# Mutations in a minibinder modelled against Mytilus CUBN

The binder covered a surface of Mytilus CUBN made of short strands and their connecting loops, where aliphatic and aromatic side chains lay among charged ones. It was a 64-residue minibinder with three helices. All structures described here, and all gains, losses and neutral effects, were computed rather than measured.

Target sequence, possibly a single domain of the protein: MVDNYRCICPDGYHGDHCENKPCDVNPCRNNGICRNMFSGYKCICAGGYDGDNCEWNYRYFTDTSGILSSPNYPGNYTNNLRYKYFIRLQAGQSITPTFSRIITEKCCDHVQVFEGSTISDPPLLKLSGSSYSSTTVQSTSNNMLVVFTSDGSIIDRGFTATYSSHS

Starting binder sequence: QNKIEIEYQRNKAFKIVYEILEDEGGNPEALLSLLEIMKKANHPNYKIYKEVIEIVIKEHKKKQ

The two are predicted to dock like this:
């Protein structure tokens, strides 16, 4: 805050006297609880949600094989999705997802596969558009992260994949 | 799967709870207030936060 009848407010506070708090219009998605902080706010997310505004949906997979699909598959996914699929197996195992069907908006809606548990450049795979041919990759470790994102336009069926483990 | 997700949520709860405590200058009343809000909202992570907040408050008392 500064003098001269023009305040510079802490992050997320506004109004002439910084009287409007970040949580007044709850920025936390998916029923997250918003708490005002001295500088900004903090969201306490419900189970299965993550991110600064609880905008990421996440799922953990620990079986030696399984199925990952976009929400509502084989129906349409929605706009503005942020999905993380964490695959965490036992040490010494590697992970091989096979993407059998991808139908997404080519420019803007992606399935990405990362080695380990974090989003890191470059991904092992980055897929979008329409594909009827199986696409696969193998991890070097026992952790793999699949990320599905959609933007604010054009929706479609999404994706489905199976994964297996190798010792 | 349940155990791994619980551990993930528990670690997040510790981080958030310590950040709130620091933001309040070490005043633990803010943590109890959060817990009441979560209880009234029937928040699915209420039990995890209750356990974490109890631990953090006990550790904070030892440093006093």
């Amino acid at each position: 805050m500064v003098d001269n009848y023009r305040c510079i407010c802490p992050d997320g506070y506004h109004g002439d006297h910084c009287e409007n708090k970040p949580c007044d219009v709850n920025p936390c998605r998916n029923n997250g609880i918003c708490r005002n902080m001295f500088s900004g706010y903090k969201c306490i997310c419900a189970g299965g949600y993550d991110g600064d505004n609880c905008e990421w949906n996440y799922r953990y997979f620990t079986d030696t094989s399984g199925i990952l699909s976009s929400p509502n598959y084989p129906g349409n996914y929605t706009n503005n999705l942020r999905y993380k699929y964490f695959i965490r197996l036992q040490a010494g195992q590697s992970i091989t997802p096979t993407f059998s069907r991808i139908i997404t908006e080519k420019c803007c809606d992606h399935v990405q596969v990362f080695e380990g548990s974090t989003i890191s450049d470059p991904p092992l795979l980055k897929l979008s558009g329409s594909s009827y041919s199986s696409t696969t990759v193998q991890s070097t470790s026992n952790n793999m992260l699949v990320v599905f994102t959609s933007d604010g336009s054009i929706i479609d069926r999404g994706f489905t994949a199976t994964y297996s483990s190798h010792s | 799967q349940n155990k791994i997700e619980i551990e993930y949520q528990r670690n997040k709860a510790f981080k958030i709870v310590y950040e709130i405590l620091e933001d309040e200058g070490g005043n633990p009343e803010a943590l109890l207030s959060l817990l009441e809000i979560m209880k009234k909202a029937n928040h699915p992570n209420y039990k995890i936060y209750k356990e974490v907040i109890e631990i953090v408050i006990k550790e904070h008392k030892k440093k006093q």

In the starting model, helix 1 ran from the target's Tyr58, Tyr60 and Asp50, past Lys42, to Arg35, Met37 and Phe38. Helix 2, the following loop and helix 3 met the target around Ile33, Ile44 and Ala46. Each variant was made from, and compared with, the best design so far, termed the working design.

## 1. E5R/I20L

The E5R/I20L mutant was predicted to bind less avidly than the working design. In helix 1, Arg5 kept the contact of Glu5 with target Tyr58 and also reached Tyr60, while Leu20 retained target Met37 but left Arg35. That arginine lost its salt bridge to binder Glu24 and met binder Ala30 and Leu34 instead. This rearrangement may have been costly, although the two mutations could not be separated.

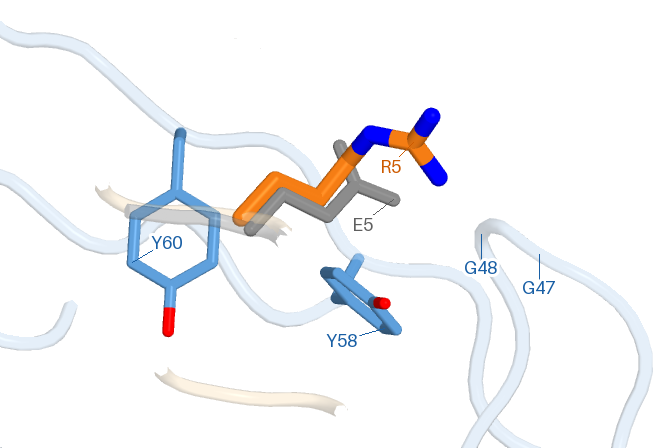
E5R near target Tyr58 and Tyr60, with the old side chain in gray, the new one in orange and target residues in blue. In every panel, a dashed line is a polar contact in that particular model; some don't hold up in repeat predictions, and the text doesn't count them.

## 2. Y8M/E24W

According to the structural model, Y8M/E24W decreased binding. Met8 in helix 1 still lay against target Tyr58 and Tyr60 but could not reproduce the tyrosine's hydrogen bond to Asp50. Trp24 gave up the salt bridge with target Arg35 and touched Asp11. New hydrogen bonds from binder Ala30 and Ser33 to Arg35 apparently did not compensate.

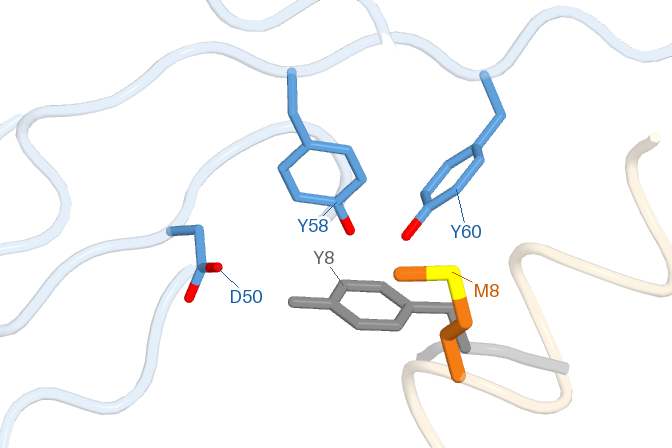
Y8M with target Asp50, Tyr58 and Tyr60.

## 3. E5S

E5S, placed in the working design, appeared unfavorable to predicted binding. Glu5 had rested against target Tyr58, whereas Ser5 touched Tyr60 instead, and binder Lys12 added contact with target Asp50. Serine was perhaps too short to cover the Tyr58 ring as the methylene groups of glutamate had.

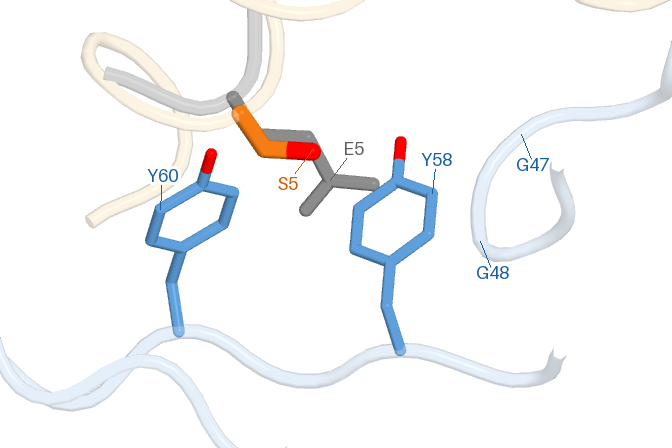
E5S with target Gly47, Gly48, Tyr58 and Tyr60.

## 4. I16L

The I16L mutant was expected to bind about as well as the working design. Both isomers contacted target Lys42 and Ile44 from the middle of helix 1, suggesting that this site accepted a nonpolar side chain with either branching pattern. The mutation was not kept.

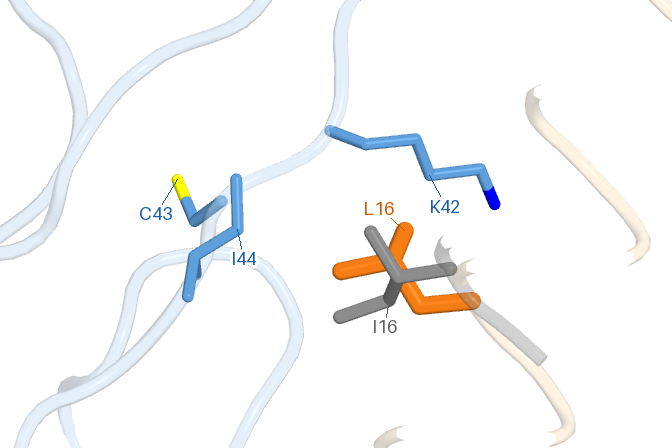
I16L with target Lys42, Cys43 and Ile44.

## 5. I16L/M38A

In the model, I16L/M38A weakened binding. Leu16 again preserved its contacts. In helix 2, Met38 had spanned target Ile33 and Ile44, but Ala38 only grazed Ile33, and binder Ile37 also lost that partner. Because I16L alone was neutral, the likely cause was the reduced cover over this hydrophobic patch.

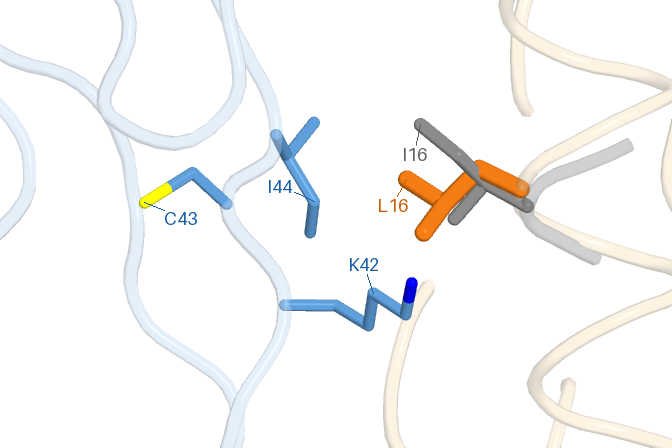
I16L with target Lys42, Cys43 and Ile44.

## 6. I20V

I20V seemed inconsequential for computed binding and was not adopted. Valine, smaller than isoleucine but also β-branched, kept the contacts with target Arg35 and Met37. Elsewhere, binder Ala41 replaced Ile37 against target Ile33, and binder Asn45 lost its hydrogen bond to the target Cys45 backbone.

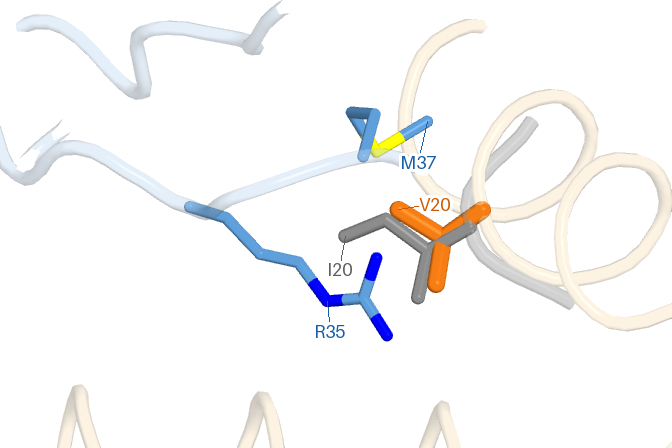
I20V with target Arg35 and Met37.

## 7. E5I/Y8E

The E5I/Y8E mutant was predicted to bind less tightly than the working design. Ile5 left target Tyr58 for Gly47, which binder Gln9 also touched. Glu8 hydrogen-bonded to target Tyr60 but lost Tyr58 and Asp50. Both positions had thus abandoned Tyr58, and a carboxylate was probably a poor neighbor for Asp50.

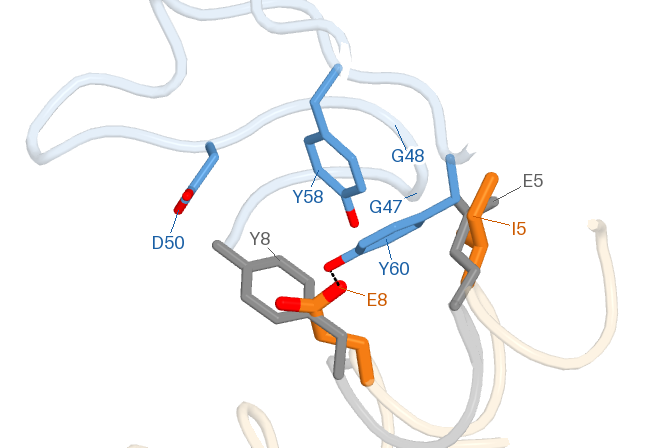
E5I and Y8E with target Gly47, Asp50, Tyr58 and Tyr60.

## 8. Q1G

According to the model, Q1G left binding essentially unaffected. The N-terminal Gln1 had hydrogen-bonded to the target Tyr60 backbone, while Gly1 used its own backbone to bond to Thr62. The glutamine side chain appeared dispensable, but the working design stayed unchanged.

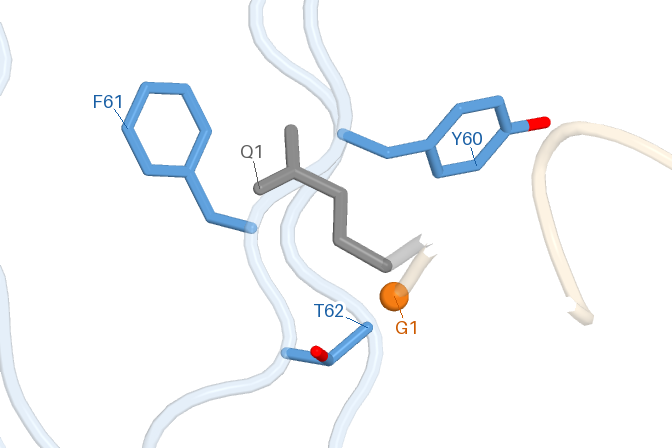
Q1G with target Tyr60, Phe61 and Thr62.

## 9. E5H/I20E

E5H/I20E appeared highly unfavorable to predicted binding. The original residues had contacted target Tyr58 (position 5) and Arg35 and Met37 (position 20). The variant could not be placed reliably on the target, so no new contacts could be assigned. A charge beside Met37 may have contributed, but this remained conjecture.

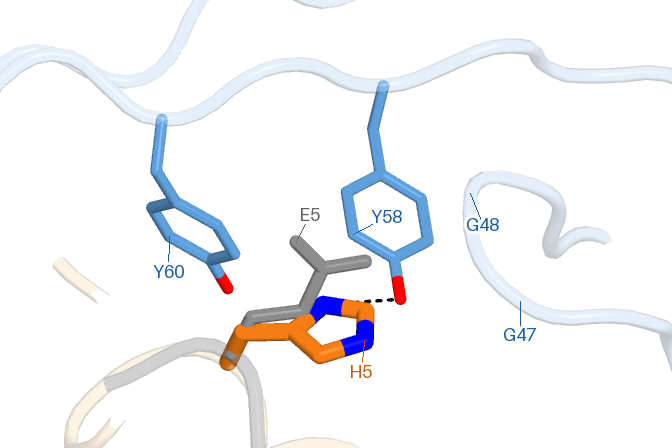
E5H with target Gly47, Gly48, Tyr58 and Tyr60.

## 10. I4V/Y49H

The I4V/Y49H mutant was expected to bind more avidly, and it became the working design. Val4 in helix 1 touched target Tyr60, Thr62 and Arg88, just as Ile4 had. His49 in helix 3 took over the tyrosine's contact with target Ile44. These unchanged partners did not explain the gain, and neither mutation could be credited alone.

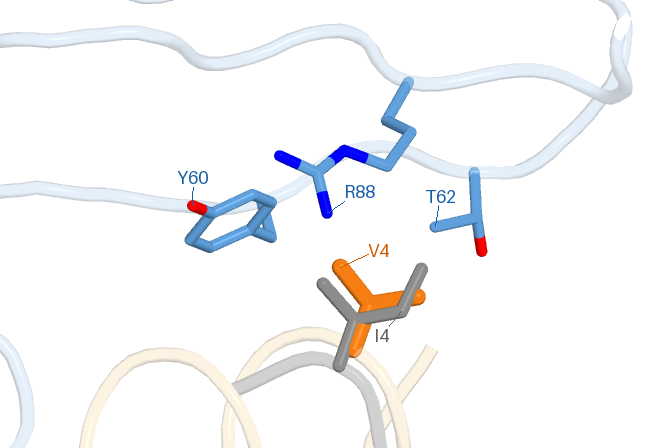
I4V with target Tyr60, Thr62 and Arg88.

## 11. Y8F

In the structural model, Y8F decreased binding relative to the new working design. Phe8 retained the contacts with target Tyr58 and Tyr60 but lacked the hydroxyl that had bonded to Asp50. Binder Gln9 also lost its hydrogen bond to target Tyr58. Since the mutation removed only the hydroxyl, it suggested that an aromatic ring alone was insufficient here.

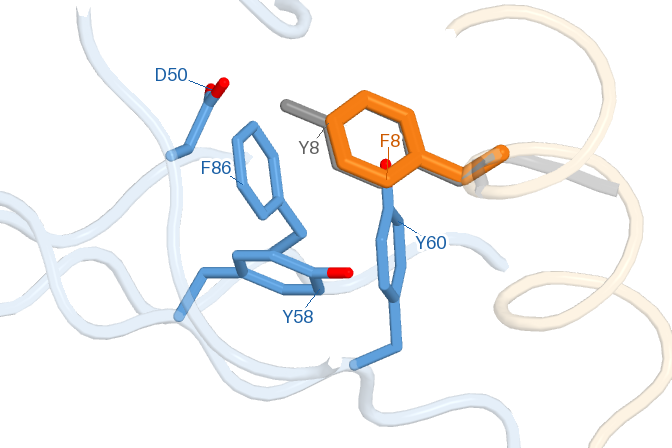
Y8F with target Asp50, Tyr58, Tyr60 and Phe86.

## 12. K12R/M38L

K12R/M38L seemed to make little difference to computed binding and was not kept. In the working design, Lys12 of helix 1 hydrogen-bonded to the backbone of target Tyr49, whereas Arg12 lay against Asp50. Leu38 held target Ile44 but not Ile33, and contacts from binder Ile16 to Lys42 and binder Ile37 to Ile33 lapsed. Unlike alanine, leucine may have supplied enough bulk over Ile44, although compensation by Arg12 was possible.

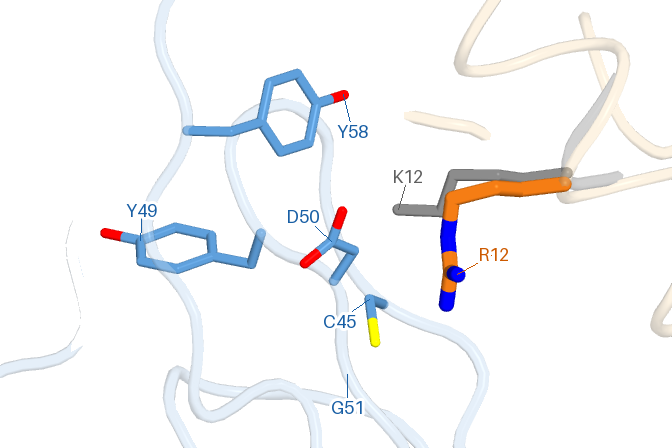
K12R with target Tyr49, Asp50 and Tyr58.

## 13. I20E/N45Y

The I20E/N45Y mutant was predicted to bind far less avidly than the working design. Glu20 formed a salt bridge with target Arg35, but binder Glu24 lost its own, and position 20 no longer touched Met37. In the loop after helix 2, Tyr45 rested on target Gly47 without the asparagine's hydrogen bonds to the Cys45 and Gly47 backbone. Among other shifts, binder Met38 left target Ile33. The salt bridge had merely changed hands while other contacts disappeared, which plausibly accounted for the decline.

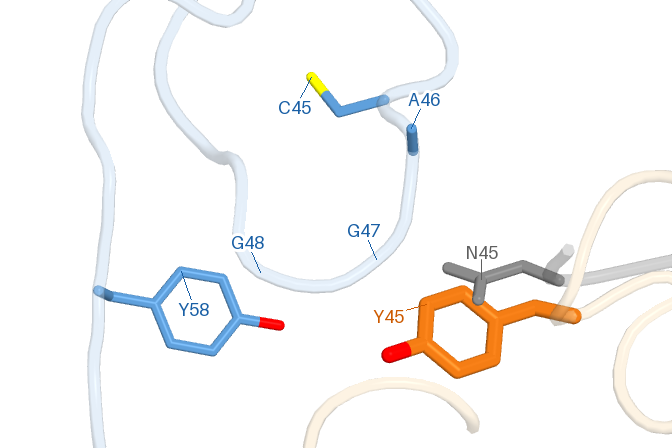
N45Y with target Cys45, Ala46 and Gly47.

## 14. Y8L/E19I

According to the model, Y8L/E19I sharply decreased binding. Leu8 still met target Tyr58 and Tyr60 but made no hydrogen bond to Asp50. Ile19 in helix 1 reduced a salt bridge with target Lys42 to a nonpolar contact. Binder Lys12 also lost its bond to target Tyr49, while binder Glu5 traded Tyr60 contact for a hydrogen bond to Tyr58. The drop exceeded that of Y8F, possibly because the ring and an ion pair were removed as well.

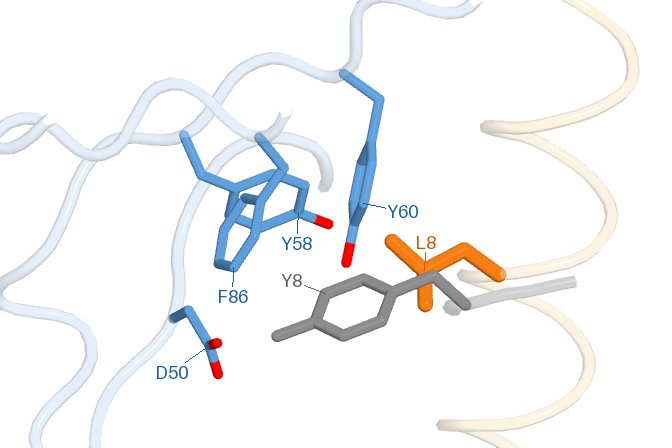
Y8L with target Asp50, Tyr58, Tyr60 and Phe86.

## 15. V4Y

V4Y appeared neutral for predicted binding, so Val4 was retained. Tyr4 contacted the same target residues, Tyr60, Thr62 and Arg88, while binder His43 lost a hydrogen bond to the target Ile44 backbone. The site seemed to have room for a large ring without rewarding it.

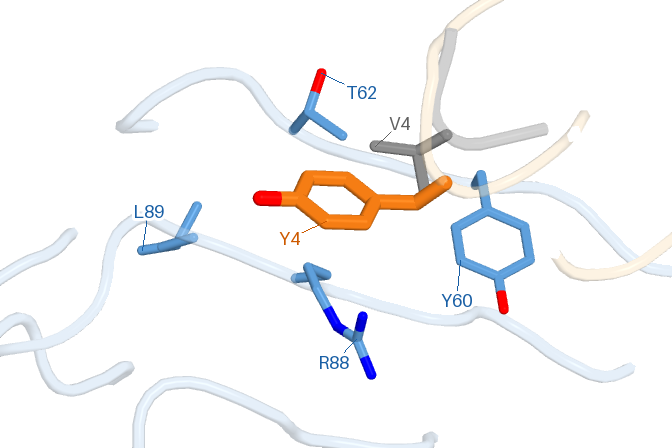
V4Y with target Tyr60, Thr62 and Arg88.

## 16. I20Y/E24W

The I20Y/E24W mutant was expected to bind much more weakly than the working design. The model gave no dependable arrangement of the complex, leaving the new contacts unknown. Bulky rings one helical turn apart may have crowded target Arg35 and Met37, where Ile20 had fitted, and tryptophan could not replace the Glu24 salt bridge.

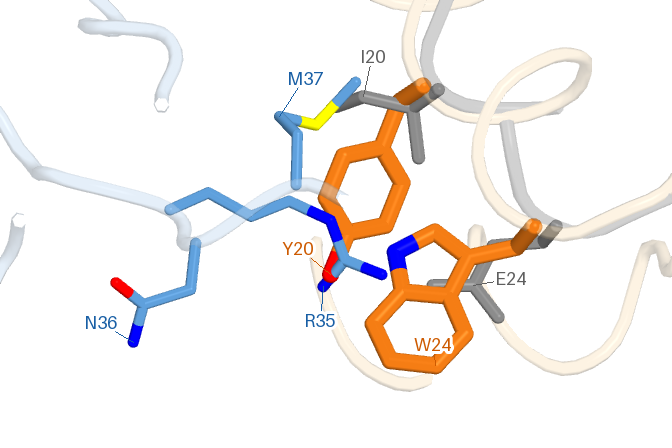
I20Y and E24W, laid onto the earlier design's pose, with target Arg35, Asn36 and Met37.

## 17. G25E

In the model, G25E left binding about the same and was not carried forward. Neither glycine nor glutamate made a persistent target contact from this loop after helix 1, so the added charge presumably had no partner.

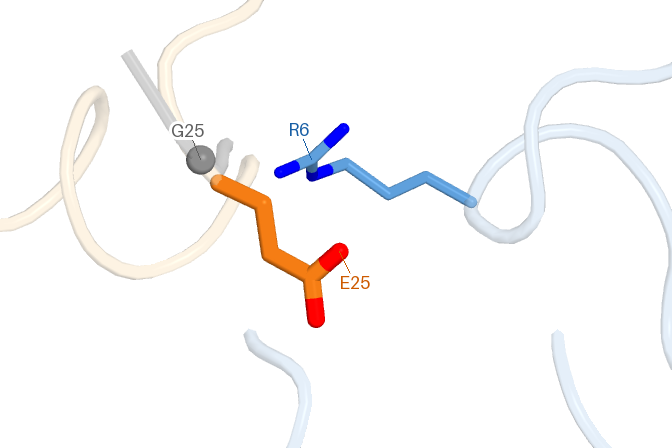
G25E with target Arg6.

## 18. H43L

H43L appeared favorable to predicted binding and entered the working design. In the loop after helix 2, His43 had touched target Ile33 and hydrogen-bonded to the Ile44 backbone. Leu43 gave up that bond but contacted both Ile33 and Ala46, and binder Asn45 also gained contact with Ala46. Fuller nonpolar coverage probably outweighed the lost hydrogen bonds, which included that from binder Gln9 to target Tyr58.

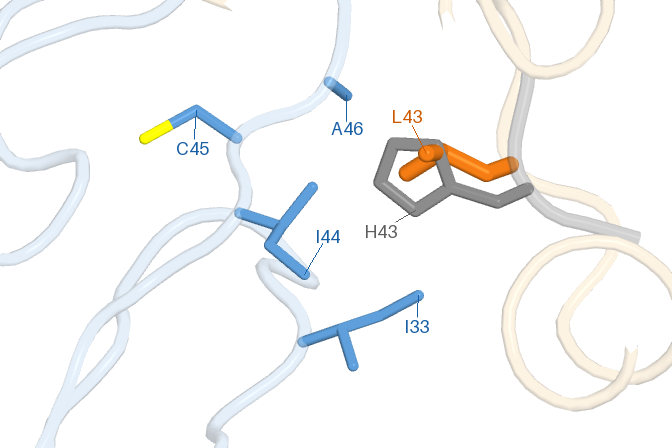
H43L with target Ile33, Ile44, Cys45 and Ala46.

## Final design and target preferences

The best design overall carried I4V/H43L/Y49H. It was predicted to bind far better than the starting design, and its interface was modelled with confidence.

Final binder sequence: QNKVEIEYQRNKAFKIVYEILEDEGGNPEALLSLLEIMKKANLPNYKIHKEVIEIVIKEHKKKQ

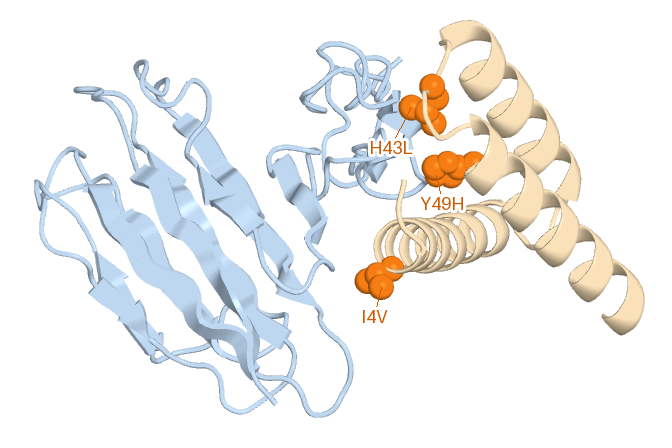
The final complex, with the target in pale blue, the binder in pale orange and side chains that differ from the start as orange spheres.

The predictions favored nonpolar cover over target Ile33, Ile44 and Ala46, supplied by leucine at binder position 43 and medium-sized hydrophobic residues at 16 and 38. Along helix 1, they favored Tyr8, with its ring against target Tyr58 and Tyr60 and its hydroxyl on Asp50, and glutamate over serine at position 5. Isoleucine or valine suited position 20, beside target Arg35 and Met37. Val4 and His49 were favored as a pair.

Binder Glu19 and Glu24, paired with target Lys42 and Arg35, and binder Asn45, bonded to the target backbone, seemed worth keeping, although they were replaced only in double mutants. Positions 1, 4 and 25 tolerated substitution. The models argued against removing the Tyr8 hydroxyl, shrinking position 38 to alanine and, less certainly, placing a charged or aromatic residue at position 20.